# Editing a minibinder against a conserved Tepidicaulis protein

The target is a conserved protein from Tepidicaulis, or possibly one domain of it.

Target sequence: MLMEVTKDDVVFRLVGTGHSGRIPHDITGQRYGDYIGAERIARGVRRAGSMVAHACGARVLVRERYERERQEEVIMSCLPLMDYQSGTPFILAHAGTTLALDELLRVEGPFFTQPFSGFEFVDLGEGLPPADIRARDEQPFPASFAL

Starting binder sequence: SREEILKRVYEILKRIADVAEKTSDPELKKLLSEVIKLLEPFIEKVRGNEKALEFVLEILESFYEELAEYVKRYKQ

All structures here are computed, and each edit's effect on binding is inferred from those models rather than measured.

## I59S

Binder Ile59, in helix 3, rests against the target's strand residues Ser77, Cys78, Leu79, Leu92 and His94. Does serine make binding stronger or weaker?

Prediction: Weaker.

Serine only grazes target Leu79, Leu92 and His94. A small polar side chain probably leaves this largely hydrophobic patch poorly covered. The starting sequence remains the working design.

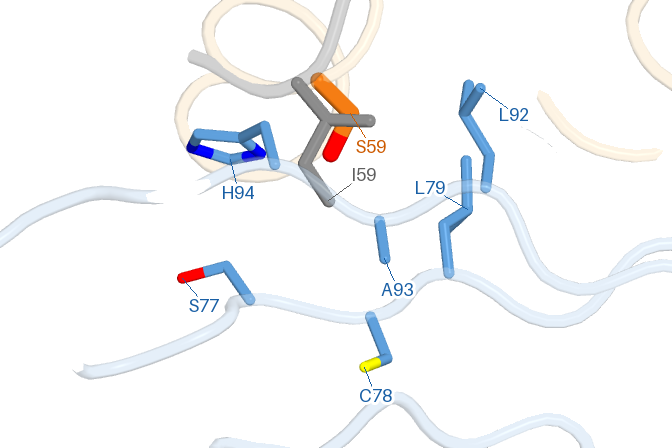
I59S beside target Leu79, Leu92 and His94, with the old side chain gray, the new one orange and target residues blue. Throughout, dashed lines are the polar contacts of just the one model drawn; only those that persist from model to model count as bonds in the text.

## E34K

Binder Glu34, in helix 2, lies near target Asp83, which is also negative. Which binds more strongly, the lysine candidate or the working design?

Prediction: The candidate appears stronger.

Lysine forms a salt bridge with target Asp83 and lies against Phe90. Turning repulsion into attraction is the likely benefit. E34K enters the working design.

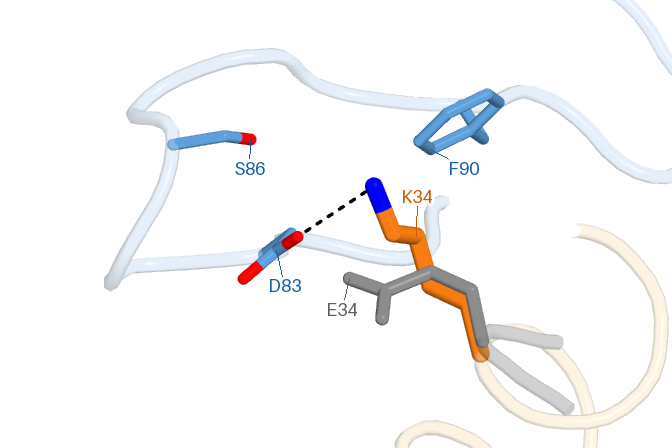
E34K with target Asp83, Ser86 and Phe90.

## L38Y and E69A

Binder Leu38, in helix 2, touches target Leu81, Met82 and Asp83. Binder Glu69, in helix 3, hydrogen-bonds to target Thr17. How do tyrosine and alanine in these places change binding?

Prediction: They erode it.

Tyr38 adds contact with target Phe90 and a hydrogen bond to Asp83, while Ala69 touches Thr17 without bonding. Binder Glu66 and Arg73 also lose polar links to the target. Crowding at 38 or the lost bonds could be responsible; the pairing leaves this open. Neither edit is kept.

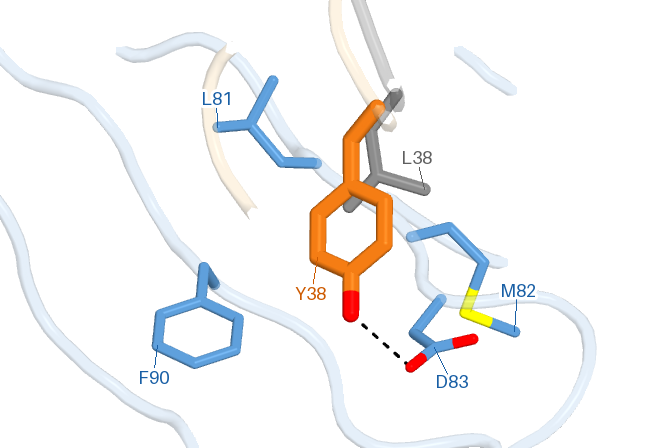
L38Y with target Leu81, Met82, Asp83 and Phe90.

## I59D and E69T

Binder Ile59 covers the patch around target Leu79 and Leu92, and binder Glu69 bonds to target Thr17. Would binding be better or worse with aspartate at 59 and threonine at 69?

Prediction: Worse, apparently.

Asp59 bonds to the backbone of target His94 but leaves Ser77 and Cys78, while Thr69 touches Gly18. Binder Glu58 loses its salt bridge to target Arg59. Burying a charge among leucines is probably costly, in keeping with the serine result, though E69T may contribute. Both are dropped.

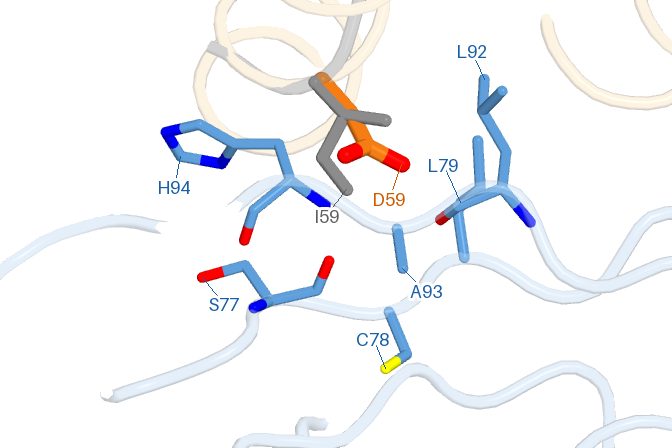
I59D with target Ser77, Cys78, Leu79, Leu92, Ala93 and His94.

## V46H

Binder Val46, in helix 2, just brushes the target's loop residue Leu124. What is the likely effect of histidine?

Prediction: Likely no real change.

Histidine bonds to the backbone of target Leu124 and reaches Gly125 and Glu126. Binder Lys45 and Glu66 lose contacts, however, which may cancel the gain. Valine stays.

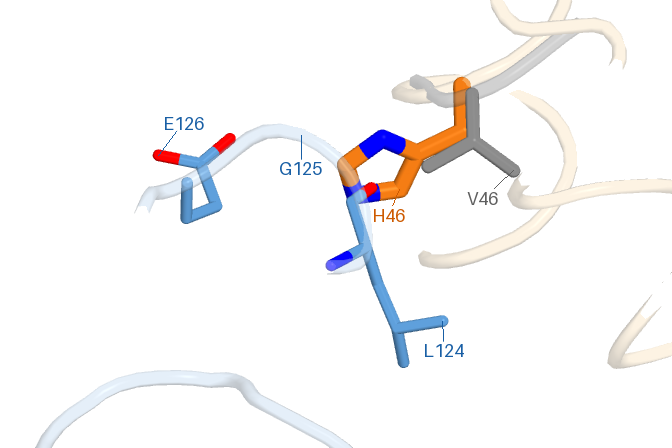
V46H with target Leu124, Gly125 and Glu126.

## L28F and L38A

In binder helix 2, Leu28 hardly reaches target Leu14, while Leu38 meets target Leu81, Met82 and Asp83. With phenylalanine at 28 and alanine at 38, is binding stronger or weaker?

Prediction: Stronger.

Phe28 settles against target Leu14, and Ala38 retains only Leu81. Binder Phe42 gains target Ala55 and Pro80, although binder Glu58 and Arg73 lose salt bridges. The ring may fill a gap, and alanine may let the helix sit closer, but neither edit can be credited alone. Both are carried forward.

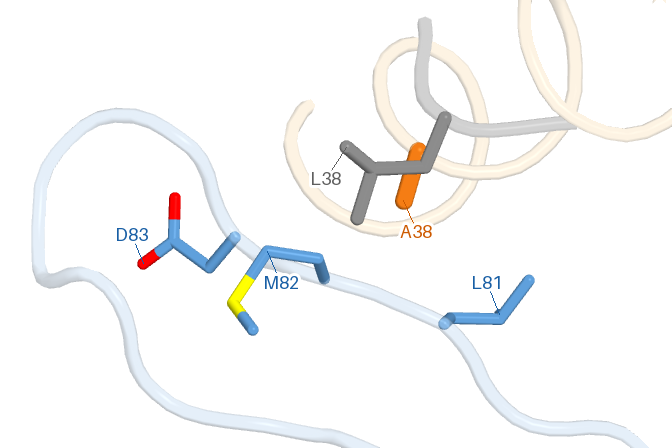
L38A with target Leu81, Met82 and Asp83.

## A52Y and E66R

In binder helix 3, Ala52 touches target Leu124, and Glu66 hydrogen-bonds to the backbone of target Met1 and Gly16. How does a candidate with tyrosine at 52 and arginine at 66 rank against the working design?

Prediction: The working design binds more strongly.

Tyr52 spreads across target Asp123, Leu124 and Gly125. Arg66 still touches Gly16 but loses the backbone bonds, plausibly because arginine cannot accept hydrogen bonds as glutamate does. The bulky tyrosine could also be at fault. Neither is adopted.

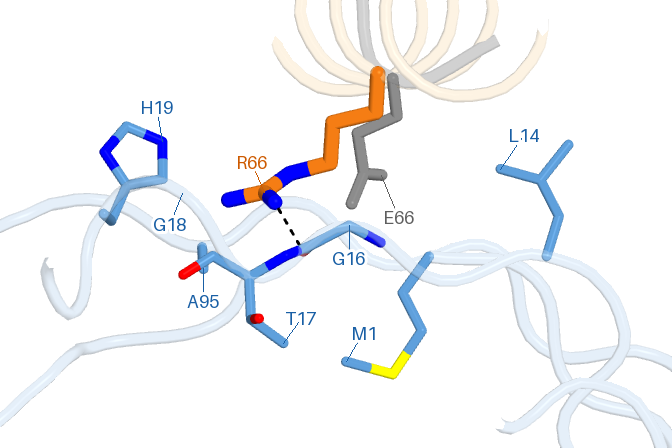
E66R with target Met1, Gly16 and neighbouring residues.

## Y70H

Binder Tyr70, in helix 3, touches target Leu14 and hydrogen-bonds to target Asp26. How does histidine change binding?

Prediction: It leaves binding much as it is.

Histidine keeps target Leu14 but lets go of Asp26, and binder Phe28 and Tyr74 also shed contacts. The bond to Asp26 seems to add little, perhaps because water can replace it. Tyrosine stays.

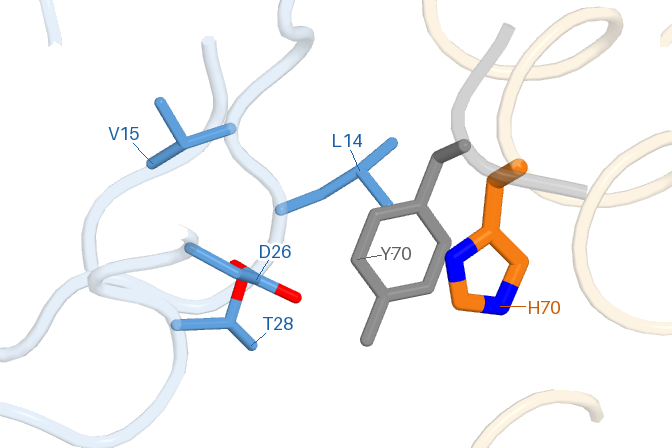
Y70H with target Leu14, Val15, Asp26 and Thr28.

## F63L

Binder Phe63, in helix 3, spans the target's strand residues Leu14 and Leu92. Would the binder do better or worse with leucine?

Prediction: Worse.

Leucine reaches only target Leu92. Binder Phe28 also loses target Leu14, and binder Ile59 loses target His94. Hydrophobic character alone seems insufficient; the ring's reach probably keeps this region tightly filled. Phenylalanine stays.

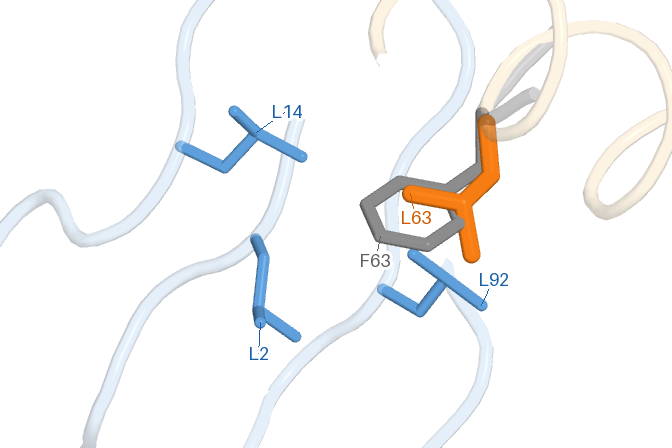
F63L with target Leu2, Leu14 and Leu92.

## F55H and E58D

In binder helix 3, Phe55 nestles among target Gly57, Ser77, Cys78, Val122 and Leu124, while Glu58 leans on target His94. What is the likely effect of histidine at 55 and aspartate at 58?

Prediction: Likely a loss in binding.

His55 bonds to the backbone of target Cys78 but loses Gly57 and Val122, and Asp58 scarcely reaches His94. Binder Phe42 also loses target Ala55 and Pro80. A smaller, polar ring may suit this hydrophobic site poorly, though the pair alone cannot show that. Both are discarded.

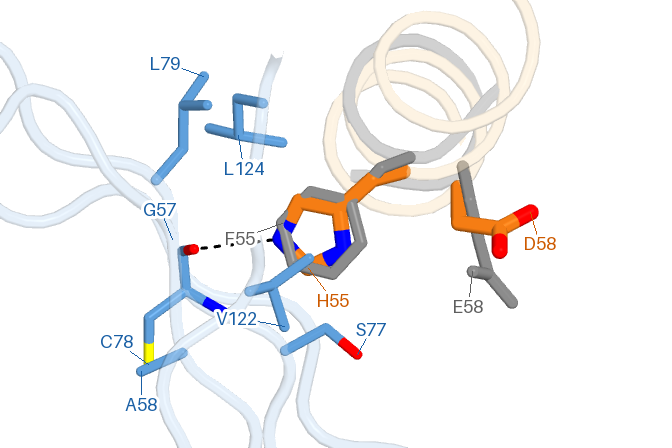
F55H and E58D, with target residues including Cys78, Val122 and Leu124.

## E69D

In the current working design, binder Glu69 only skims the target loop from Gly16 to His19. Is binding stronger or weaker with aspartate?

Prediction: Neither; about equal.

Aspartate hydrogen-bonds to target Thr17, while binder Tyr74 loses contact with that residue. This looks like an even exchange at the interface's edge. Glutamate stays.

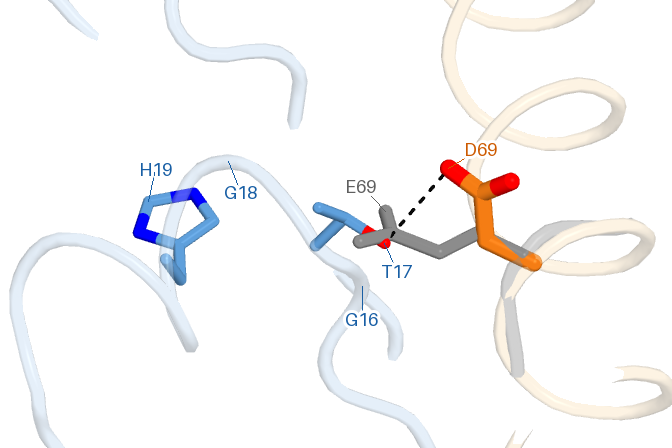
E69D with target Gly16, Thr17, Gly18 and His19.

## E58D

Binder Glu58 rests on target His94, and this candidate shortens it to aspartate with no other edit. Which binds more strongly, candidate or working design?

Prediction: Neither; they look equivalent.

Aspartate nearly loses target His94, so that contact seems dispensable. This also points to F55H as the likely cause of the earlier pair's predicted loss. The edit is not kept.

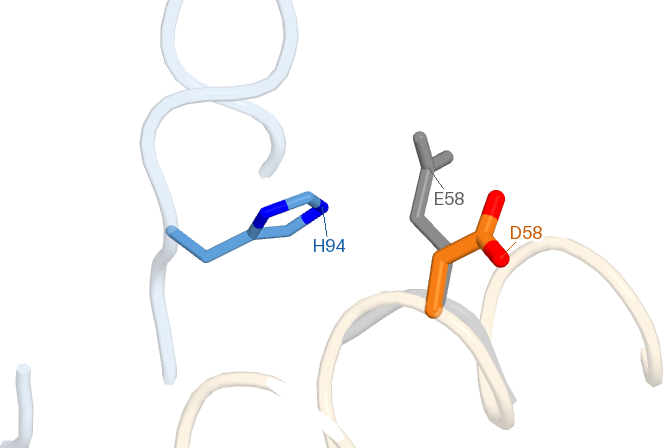
E58D with target His94.

## Y74H

Binder Tyr74, in helix 3, touches and hydrogen-bonds to the target's loop residues Thr17 and Asp26. What does histidine do to binding?

Prediction: It leaves binding about the same.

Histidine keeps only a glancing contact with target Asp26. The lost contacts do not account for so steady an outcome, unless bonds near this end of the helix are worth little. Tyrosine remains.

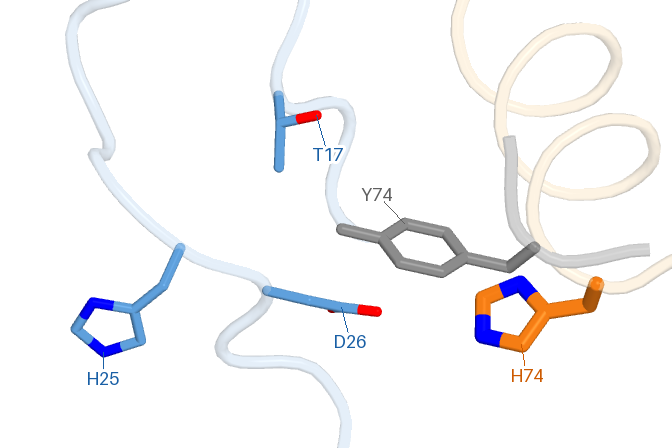
Y74H with target Thr17, His25 and Asp26.

## K37R

Binder Lys37, in helix 2, has no lasting contact with the target. Would binding be better or worse with arginine?

Prediction: Better.

Arginine forms a salt bridge with target Asp83 and a hydrogen bond with Gln85, while binder Lys34 gives up its own bridge to Asp83. Binder Val35 gains target Phe90, and binder Ala38 gains Met82 and Asp83. Arginine's broad, forked tip can engage neighbouring partners together, which probably seats the helix more snugly. K37R joins the working design.

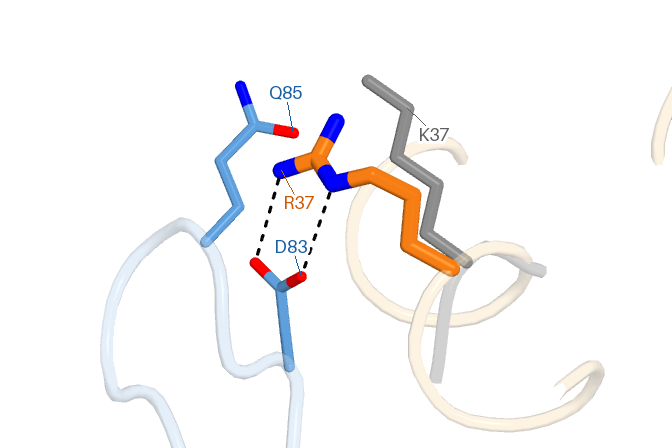
K37R with target Asp83 and Gln85.

## E58Q

Binder Glu58 still lies against target His94. What is the likely effect of glutamine, similar in size but uncharged?

Prediction: Likely no real change.

Glutamine keeps the contact with target His94. The charge appears unnecessary, consistent with the earlier loss of the salt bridge to target Arg59. Glutamate is retained.

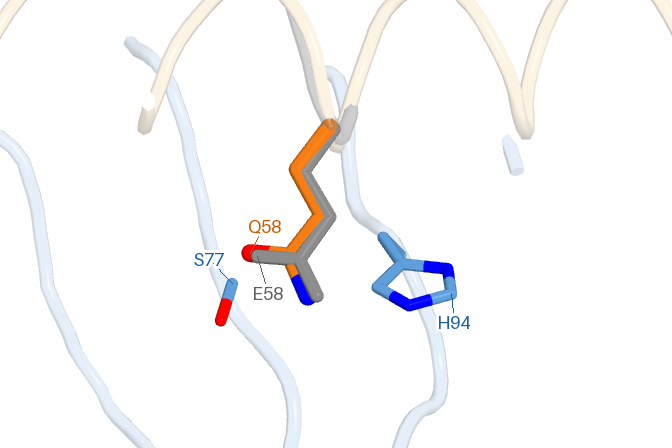
E58Q with target Ser77 and His94.

## E58N

Asparagine makes binder Glu58, the neighbour of target His94, both shorter and neutral. Stronger binding or weaker?

Prediction: Neither; about the same.

Asparagine makes only faint contact with target His94. Taken with aspartate and glutamine, this suggests that neither length nor charge matters much among these polar side chains. The working design is unchanged.

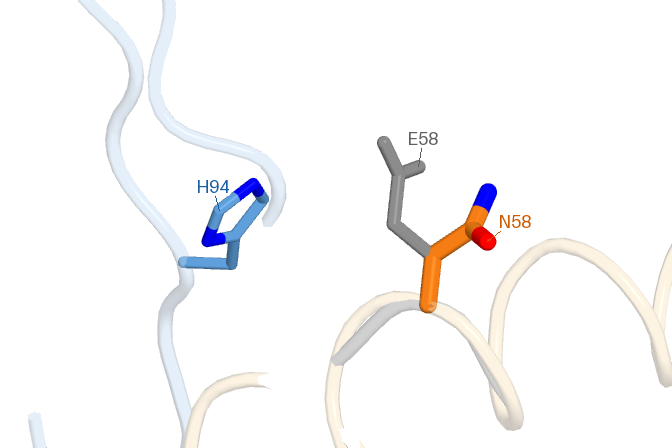
E58N with target His94.

## The resulting design

The best design carries L28F, E34K, K37R and L38A. It is predicted to bind far better than the starting binder, with a confidently modelled interface.

Final binder sequence: SREEILKRVYEILKRIADVAEKTSDPEFKKLLSKVIRALEPFIEKVRGNEKALEFVLEILESFYEELAEYVKRYKQ

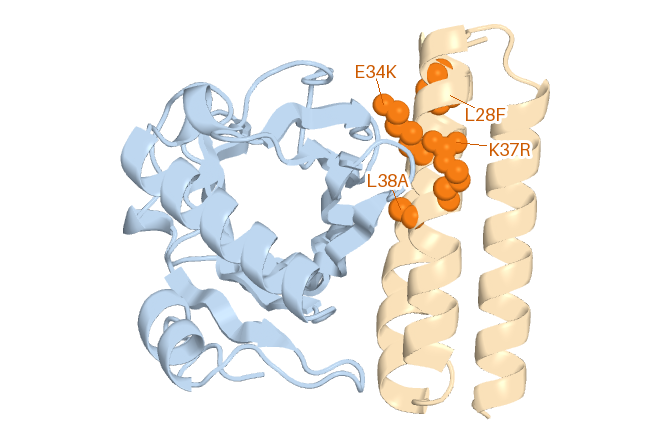
The final complex, with the target pale blue, the binder pale orange and side chains that differ from the start as orange spheres.

## What this target wants

The predictions favor thorough hydrophobic coverage of the target's strands. Binder Ile59 covers the patch around target Leu92, Phe63 spans Leu14 and Leu92, and Phe55 fits beside Val122 and Leu124. Avoid small polar replacements at 59, a smaller side chain at 63 and, probably, a polar ring at 55.

Near target Asp83, they favor positive side chains, with lysine at binder position 34 and arginine at 37; avoid a negative charge at 34. Phenylalanine at 28 and alanine at 38 are favored as a pair. Tyrosine at 38 or 52 and arginine at 66 appear only in pairs predicted to weaken binding, so keeping 38 and 52 small and Glu66 on the target's backbone is the cautious choice.

Binder positions 46, 58, 69, 70 and 74 tolerate the single edits tried, and new hydrogen bonds at 46 and 69 bring no predicted gain. The models mainly reward close hydrophobic fit and complementary charge around target Asp83.